A binder at this site faced a mixed chemical problem. Leucines, a valine and phenylalanines lay on helices beside loops rich in lysine, arginine and histidine, so it had to cover greasy surface while accommodating polar and positively charged groups. The target was a bacterial core-binding (CB) domain-containing protein, possibly just one domain of it, and the binder was an antibody Fv.

Target sequence: MESGNATIEPKPQKLLDRVRSAIRLRHYSPRTEEAYVGWIRRFVFFHHKRHPTEMGDAEVRQFLSDLAEKQSVSASTQNQALNALVFLYREVLQLPLGKMEPFVRAKRPKNLPLC

Starting design: VH: EVQLVQSGAEVKKPGASVKVSCKASGYTYTKGFMYWVRQAPGQGLEWIGEISDNFDFENFNEKFKSRATLTVDTSTSTAYLELSSLRSEDTAVYYCARGAPMAYWGQGTLVTVSS VL: DIQMTQSPSSLSASVGDRVTITCKASQNVDRYLAWFQQKPGKAPKGLIYSASTLQSGVPSRFSGSGSGTDFTLTISSLQPEDFATYYCQQDFDSSITFGQGTKVEIK

A model of the two together, with the target as the first chain:
């Protein structure tokens, strides 16, 4: 993403712009971009608007467990949230999550596909 | 580690506008959410609004929504509150705050509105 | 708006006392409840967020508890520097509101 200011001192990018840039660099779909940005915003708001650089494995686990237990999301939805947060920390922040301790997994409905 | 330094005291006439600045010092940017709160003499705390450029978000107390503008200049790590159509009841100390959720506060800016 | 009501409005205590301040929300705020300390002439300082999580650098004599509508701030052994006004604050809905404050004075 070139802004036309290559000869000027770089200005700090907004976090969501960094996320979008990283997604586009890897040729992910616009649907994936929208989903990841949405999950990152929900994660931040869940944790009292703390910045992701102030959070880590424990906070990710707490959020994912809440999705399963309190919000009753599907397993595919919870995995999408996990993928968005792993992407954020690994690819955007370069603060990779450590070995993930167990968290409460969402259950799949029996014998029915989810959308 | 985070220090928030606000602009100096202001004396304004009714109907005027005031713009208060809040600069994050050191190596930090205005990350996450920046909050604005005021305290009239001898009274409690009153939330004005919040902004985060990183998350493309702003929200206002309805009382101030028509008169308040919040901005952030990430290149200077400075947030601004502009309050227009000032009245005598707007006399207060205006604070900026940041962190999860409002861990760190600026020193306050006294705005006096008198004829 | 969610109203936050603190009790008591003021109290007098001696150094070493256990002090308890309560905060009641007019509606469920889950755990989105914070506590602040403010000394005269100074900016507020964050003490606790998420009902019970201590902010960095806050002494362990401070603790918070509760969820939903009923919350408590406890100072296990009051120190001279703890004489201040304490505020609770919710950030559950789209509107941030503070309690009216509890002034803790030296007896």
């Amino acid at each position: 993403m070139e802004s036309g200011n290559a000869t000027i001192e770089p200005k700090p990018q907004k976090l969501l712009d960094r996320v979008r840039s990283a997604i586009r660099l890897r040729h992910y779909s616009p649907r994936t971009e929208e989903a990841y940005v949405g999950w990152i915003r929900r994660f931040v708001f869940f944790h009292h608007k703390r910045h992701p650089t102030e959070m880590g494995d424990a906070e990710v686990r707490q959020f994912l467990s809440d999705l399963a237990e309190k919000q009753s999301v599907s397993a595919s939805t919870q995995n999408q949230a996990l993928n968005a947060l792993v992407f954020l920390y690994r690819e955007v922040l370069q603060l990779p999550l450590g070995k993930m301790e167990p968290f409460v997994r969402a259950k799949r409905p029996k014998n029915l596909p989810l959308c | 580690e985070v220090q928030l330094v606000q602009s100096g005291a202001e004396v304004k006439k009714p109907g005027a506008s005031v713009k208060v600045s809040c600069k994050a010092s050191g190596y930090t940017y205005t990350k996450g959410f920046m909050y604005w709160v005021r305290q009239a003499p001898g009274q409690g705390l009153e939330w004005i609004g919040e902004i985060s450029d990183n998350f493309d978000f702003e929200n206002f107390n309805e009382k101030f929504k028509s008169r308040a503008t919040l901005t952030v200049d990430t290149s200077t790590s400075t947030a601004y509150l502009e309050l227009s159509s000032l009245r005598s009841e707007d006399t207060a100390v205006y604070y900026c705050a940041r962190g999860a959720p409002m861990a760190y506060w600026g020193q306050g800016t006294l705005v006096t509105v008198s004829s | 708006d969610i109203q936050m009501t603190q009790s008591p409005s003021s109290l007098s205590a001696s150094v070493g006392d256990r002090v308890t301040i309560t905060c009641k929300a007019s509606q469920n705020v889950d755990r989105y409840l914070a506590w602040f300390q403010q000394k005269p002439g100074k900016a507020p300082k964050g003490l606790i967020y998420s009902a019970s999580t201590l902010q960095s650098g806050v002494p362990s004599r401070f603790s918070g508890s509760g969820s939903g509508t009923d919350f408590t701030l406890t100072i296990s052994s009051l120190q001279p520097e703890d004489f201040a006004t304490y505020y609770c604050q919710q950030d559950f809905d789209s509107s941030i509101t503070f309690g009216q404050g509890t002034k803790v004075e030296i007896k």

All structures and effects on binding here are a model's plausible guesses, not measurements. Binder residues are marked HC (heavy chain) or LC (light chain), and unmarked residues belong to the target. Numbering is sequential along each chain. Each mutant was built on, and compared with, the best design so far, called the working design.

## Mutant 1: LC R31K/Y32S

Both edits lay in CDR-L1. LC R31 grazed target H48, while LC Y32 hydrogen-bonded to the backbone of F46 and rested against F46 and H48. The variant showed far poorer predicted binding and was discarded. The model could not place it reliably. Lysine kept the charge but serine gave up the ring, making LC Y32S the likelier, though unproven, cause.

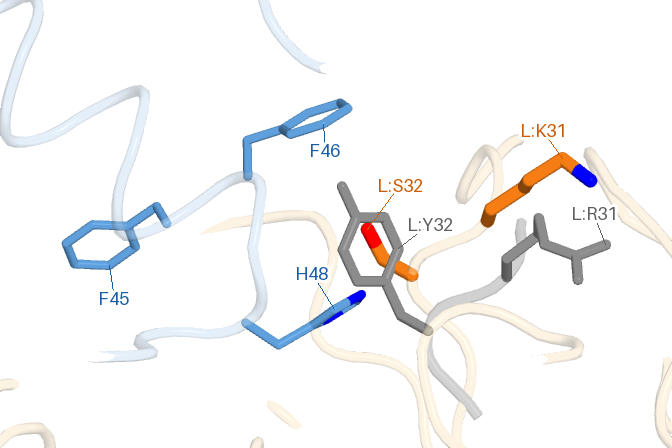
LC R31K/Y32S near target F45, F46 and H48, with old side chains gray, new ones orange and target residues blue. These views use one predicted model apiece and draw its polar contacts as dashes; the description keeps to bonds found in a majority of the models.

## Mutant 2: LC S50D/D91E

LC S50 in CDR-L2 touched and hydrogen-bonded to target H48, and LC D91 in CDR-L3 formed a salt bridge with K49. With these edits, predicted affinity fell steeply. No dependable pose emerged. A new charge beside H48 or a longer acid at K49 may have spoiled closely fitted polar contacts.

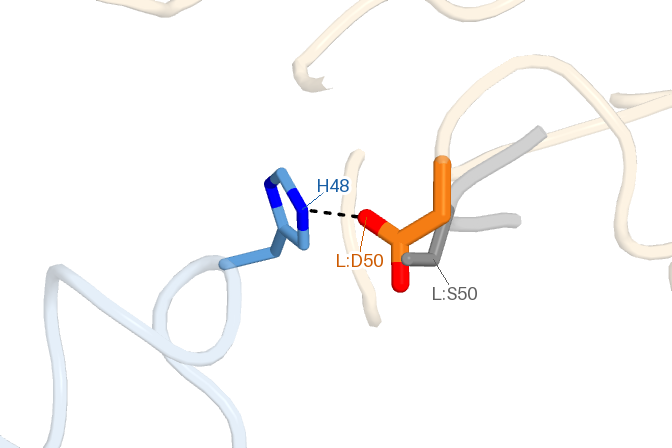
LC S50D beside target H48.

## Mutant 3: HC F33Y and LC Y32H

HC F33 in CDR-H1 lay against target F45 and K49, and LC Y32 held F46 and H48. In silico, the pair lowered affinity greatly, leaving the pose uncertain. Both positions stayed aromatic, but an added hydroxyl on one ring or the shrinking of the other could have disturbed the fit.

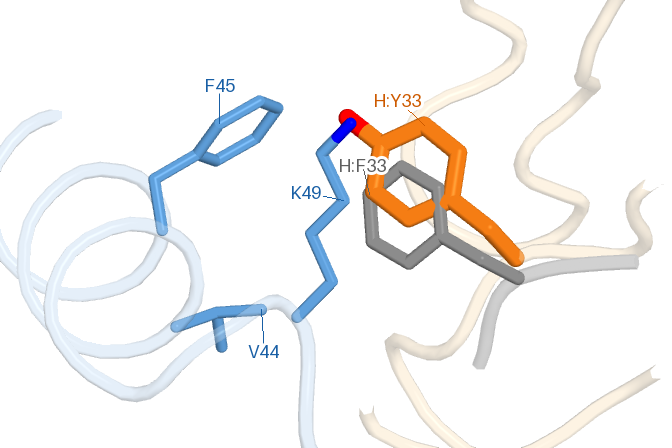
HC F33Y, laid onto the earlier design's pose, near target V44, F45 and K49.

## Mutant 4: LC Y32H

Here only LC Y32, the partner of target F46 and H48, was replaced. The variant showed much poorer predicted binding, again without a trustworthy pose. Histidine probably could not reach the F46 backbone while covering the same surface. This edit sufficed to explain the previous mutant, leaving HC F33Y unjudged.

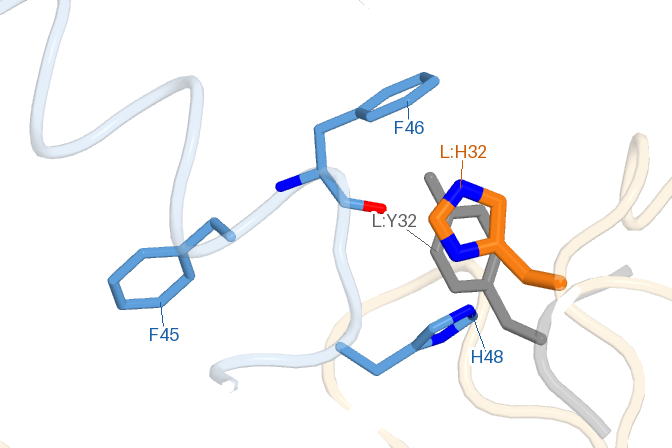
LC Y32H near target F45, F46 and H48.

## Mutant 5: HC T28N/P101S

HC T28 in CDR-H1 had no lasting target contact, and HC P101 in CDR-H3 only brushed H48. Through these edits modelled affinity rose, and the mutant became the working design. HC N28 still made no stable contact and HC S101 still brushed H48, so their contacts did not explain the gain. Removing proline may have let the loop settle differently, but neither edit was tested alone.

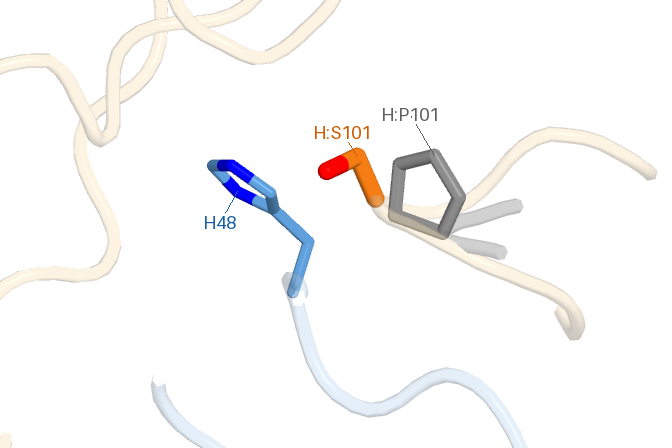
HC P101S beside target H48.

## Mutant 6: HC F55L and LC Y49L

HC F55 in CDR-H2 nestled among target L15, V44, H51 and P52, with a backbone hydrogen bond to R41. LC Y49, a framework residue, leaned on H48. In silico, the edits weakened binding.

HC L55 kept the R41 bond but packed only against L16 and V44. LC L49 hardly reached H48, and LC R31 lost a contact with F46. Leucine is hydrophobic too, but at either position it may have been too small to replace a broad ring.

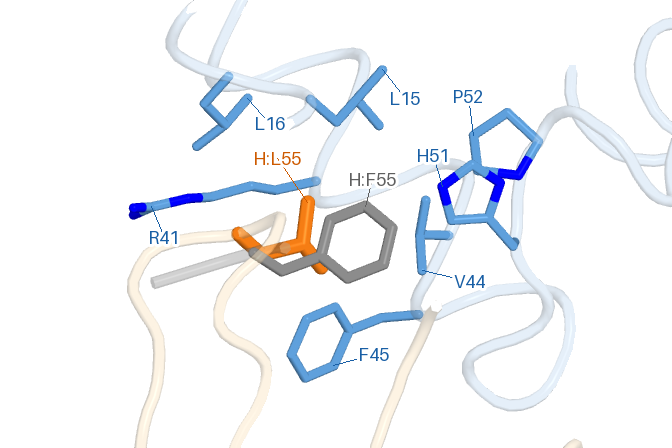
HC F55L among target L15, L16, R41, V44, F45, H51 and P52.

## Mutant 7: HC F57Y/A100V

HC F57 in CDR-H2 rested on target F45, and HC A100 in CDR-H3 on R50. The variant showed better predicted binding and replaced the working design. Both new residues kept those partners, although LC R31 came away from F46. Valine may have covered more of the arginine's hydrocarbon stem, while tyrosine preserved a ring at F45. The credit could not be divided.

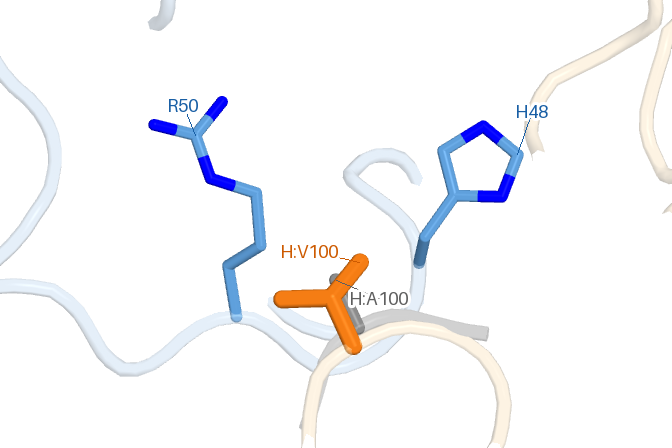
HC A100V near target H48 and R50.

## Mutant 8: HC K31S/S101N

HC K31 in CDR-H1 lay along target H51, and HC S101 skimmed H48. With this pair, computed affinity fell. HC N101 gained a hydrogen bond to H48, but HC S31 scarcely reached H51, and HC D56 lost its backbone hydrogen bond to R41. The new bond apparently did not repay those losses.

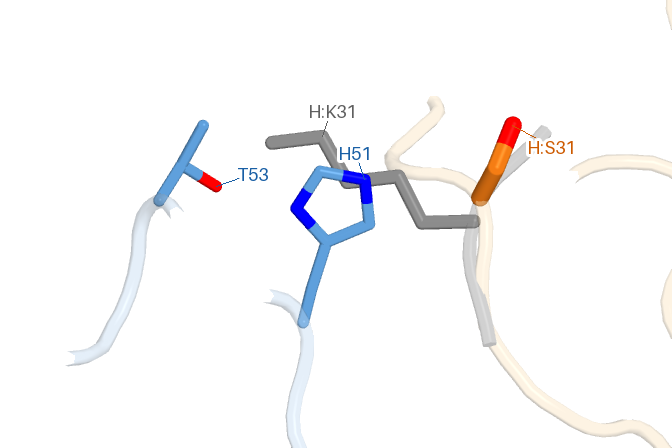
HC K31S near target H51 and T53.

## Mutant 9: HC F33L/S101T

HC F33 bridged target F45 and K49, whereas HC S101 had only slight contact with H48. In silico, these edits cut affinity sharply, and no convincing pose was found. Losing the ring seemed the larger change, although a branched threonine might also have disturbed CDR-H3.

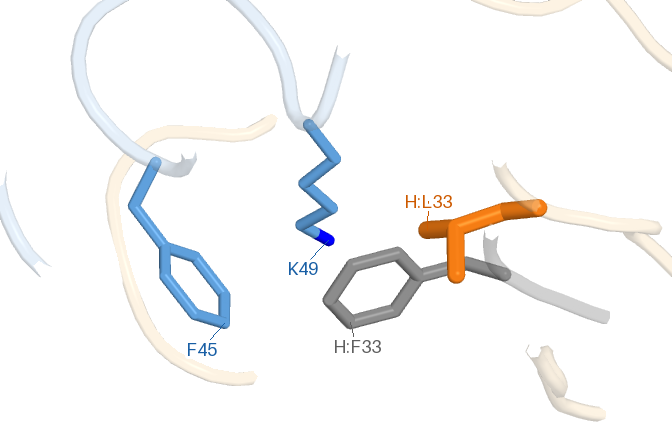
HC F33L near target F45 and K49.

## Mutant 10: HC Y35K

HC Y35 in CDR-H1 packed against target K49. The variant showed far poorer predicted binding. Its new lysine sat close to K49, so repulsion probably replaced favorable packing. HC D56 also shifted, trading its R41 bond for a salt bridge with K14 and an unfavorable approach to D17.

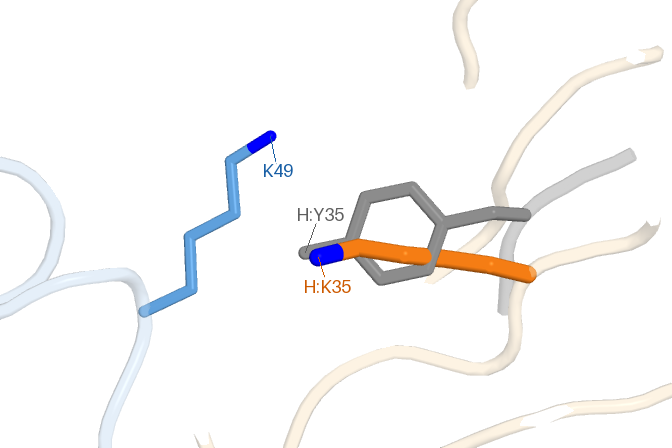
HC Y35K beside target K49.

## Mutant 11: HC D56E/Y57P

In CDR-H2, HC D56 had a backbone hydrogen bond with target R41, and HC Y57 lay on F45. Modified this way, the binder lost predicted affinity.

HC E56 formed a salt bridge with R41 and touched F45, but HC P57 had no persistent contact. Packing of HC F33 on F45 and of HC D53 on K14 disappeared, as did the hydrogen bond from HC N54 to the L15 backbone. Such scattered losses suggested a reshaped loop, perhaps due to proline's restricted backbone.

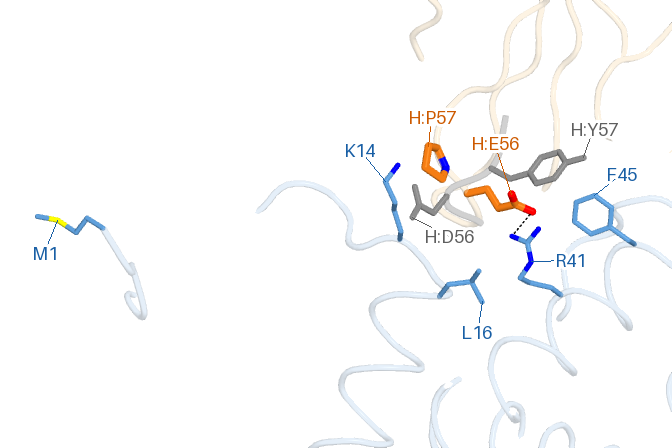
HC D56E/Y57P near target K14, L16, R41 and F45.

## Mutant 12: HC F33L

HC F33, which packed on target F45 and K49, was now changed alone. In silico, affinity dropped heavily, and the binder had no well-defined pose. This edit was therefore enough to account for mutant 9. A flat ring probably met both the target's phenylalanine and the lysine's stem in a way branched leucine could not.

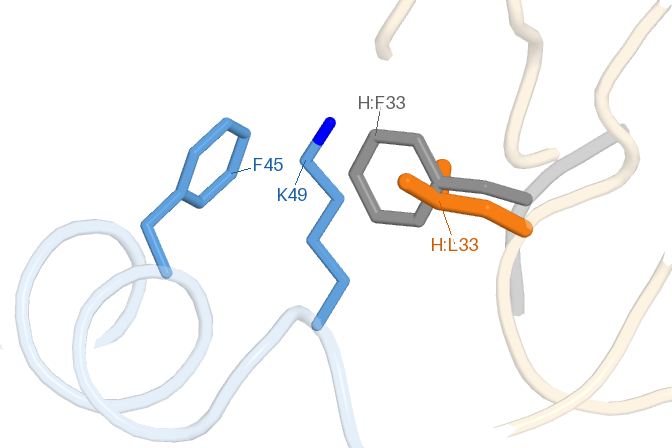
HC F33L, as a single edit, near target F45 and K49.

## Mutant 13: HC N54D

HC N54 in CDR-H2 touched target L15, hydrogen-bonded to its backbone and made a backbone-to-backbone bond with L16. The variant showed better predicted binding and became the working design.

HC D54 kept all of these and added a hydrogen bond to H51, although LC Y32 stopped packing on F46. Aspartate has nearly the shape of asparagine, so it likely preserved the fit while offering a stronger acceptor and a charge suited to this basic surface.

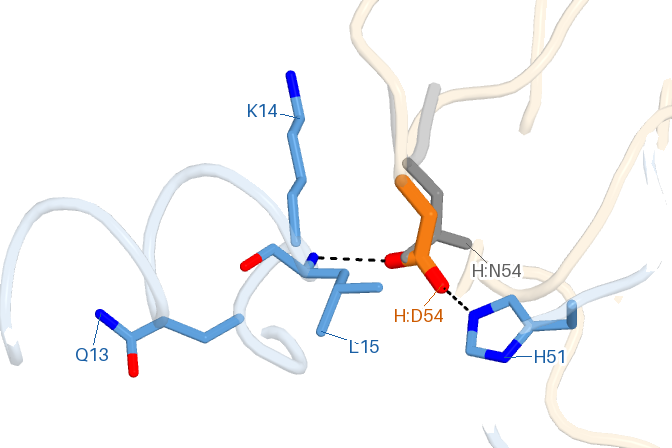
HC N54D near target Q13, K14, L15 and H51.

## Mutant 14: HC D53P and LC R31N

HC D53 in CDR-H2 rested against target K14. LC R31 by now packed on F46 and hydrogen-bonded to its backbone and to H48. With these edits, predicted affinity held about steady, and the working design stayed.

HC P53 still touched K14, but LC N31 only grazed H48. LC Y32 regained its packing on F46, perhaps compensating, while HC Y35 lost contact with K49.

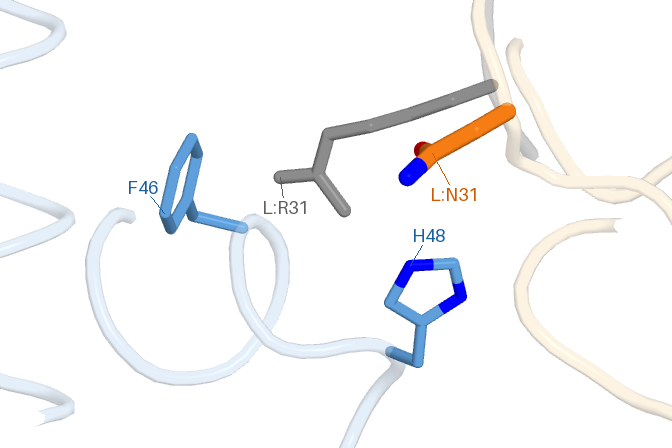
LC R31N near target F46 and H48.

## Mutant 15: HC D53P

HC D53, the neighbor of target K14, was next replaced alone. In silico, affinity was essentially unaltered, and the edit was not kept. Proline packed on K14 as aspartate had, suggesting that the charge contributed little. Read with the previous mutant, this implied that the contacts of LC R31 were also dispensable.

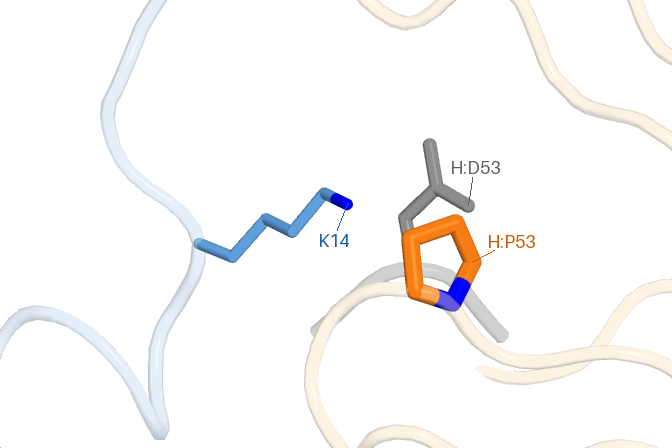
HC D53P beside target K14.

## Mutant 16: HC S101D and LC Y32Q

HC S101 brushed target H48, while LC Y32 packed on H48 and hydrogen-bonded to the F46 backbone. The variant showed far poorer predicted binding.

HC D101 still barely met H48. LC Q32 hydrogen-bonded to H48 but lost the tyrosine's contacts. The bond from LC R31 to F46 also vanished, along with packing of LC Y49 on H48 and HC Y35 on K49. Losing the tyrosine fitted the earlier results at that position, though the added acid may have contributed.

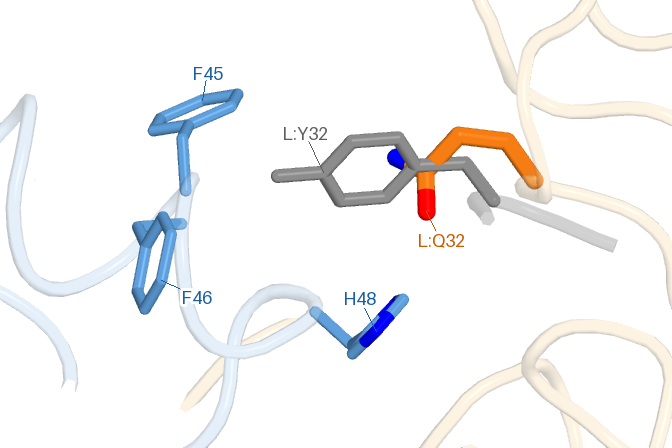
LC Y32Q near target F45, F46 and H48.

## The final design

Mutant 13 was the best overall, carrying HC T28N/N54D/F57Y/A100V/P101S with an unchanged LC. Its predicted binding was far better than that of the starting design, though the modelled interface was only moderately certain.

Final design: VH: EVQLVQSGAEVKKPGASVKVSCKASGYNYTKGFMYWVRQAPGQGLEWIGEISDDFDYENFNEKFKSRATLTVDTSTSTAYLELSSLRSEDTAVYYCARGVSMAYWGQGTLVTVSS VL: DIQMTQSPSSLSASVGDRVTITCKASQNVDRYLAWFQQKPGKAPKGLIYSASTLQSGVPSRFSGSGSGTDFTLTISSLQPEDFATYYCQQDFDSSITFGQGTKVEIK

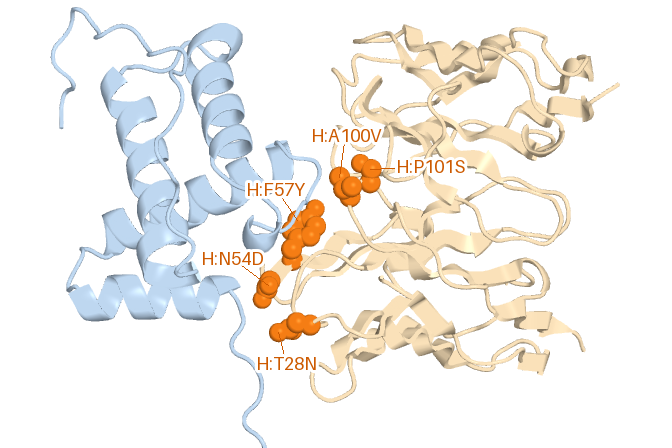
The final complex, with the target pale blue, the binder pale orange and side chains that differ from the start as orange spheres.

## What the target wants

The predictions favored aromatic residues along the target's F45 to K49 stretch. The clearest cases were phenylalanine at HC 33, against F45 and K49, and tyrosine at LC 32, against H48 and the F46 backbone. Around K49 they favored HC Y35, with the acids HC E50 and LC D91 supplying salt bridges. Paired edits gave weaker support for keeping HC F55 in the hydrophobic patch, LC Y49 and LC S50 at H48, and HC K31 at H51.

Aspartate at HC 54, bonding to H51 and the L15 backbone, was the only edit to improve predicted binding alone. HC N28 with HC S101, and HC Y57 with HC V100, were favored as pairs. HC 53 and LC 31 tolerated the replacements tried.

The predictions argued against shrinking the interface rings, placing a positive charge beside K49, and probably putting proline at HC 57. They also disfavored gaining a hydrogen bond or salt bridge at the cost of established packing.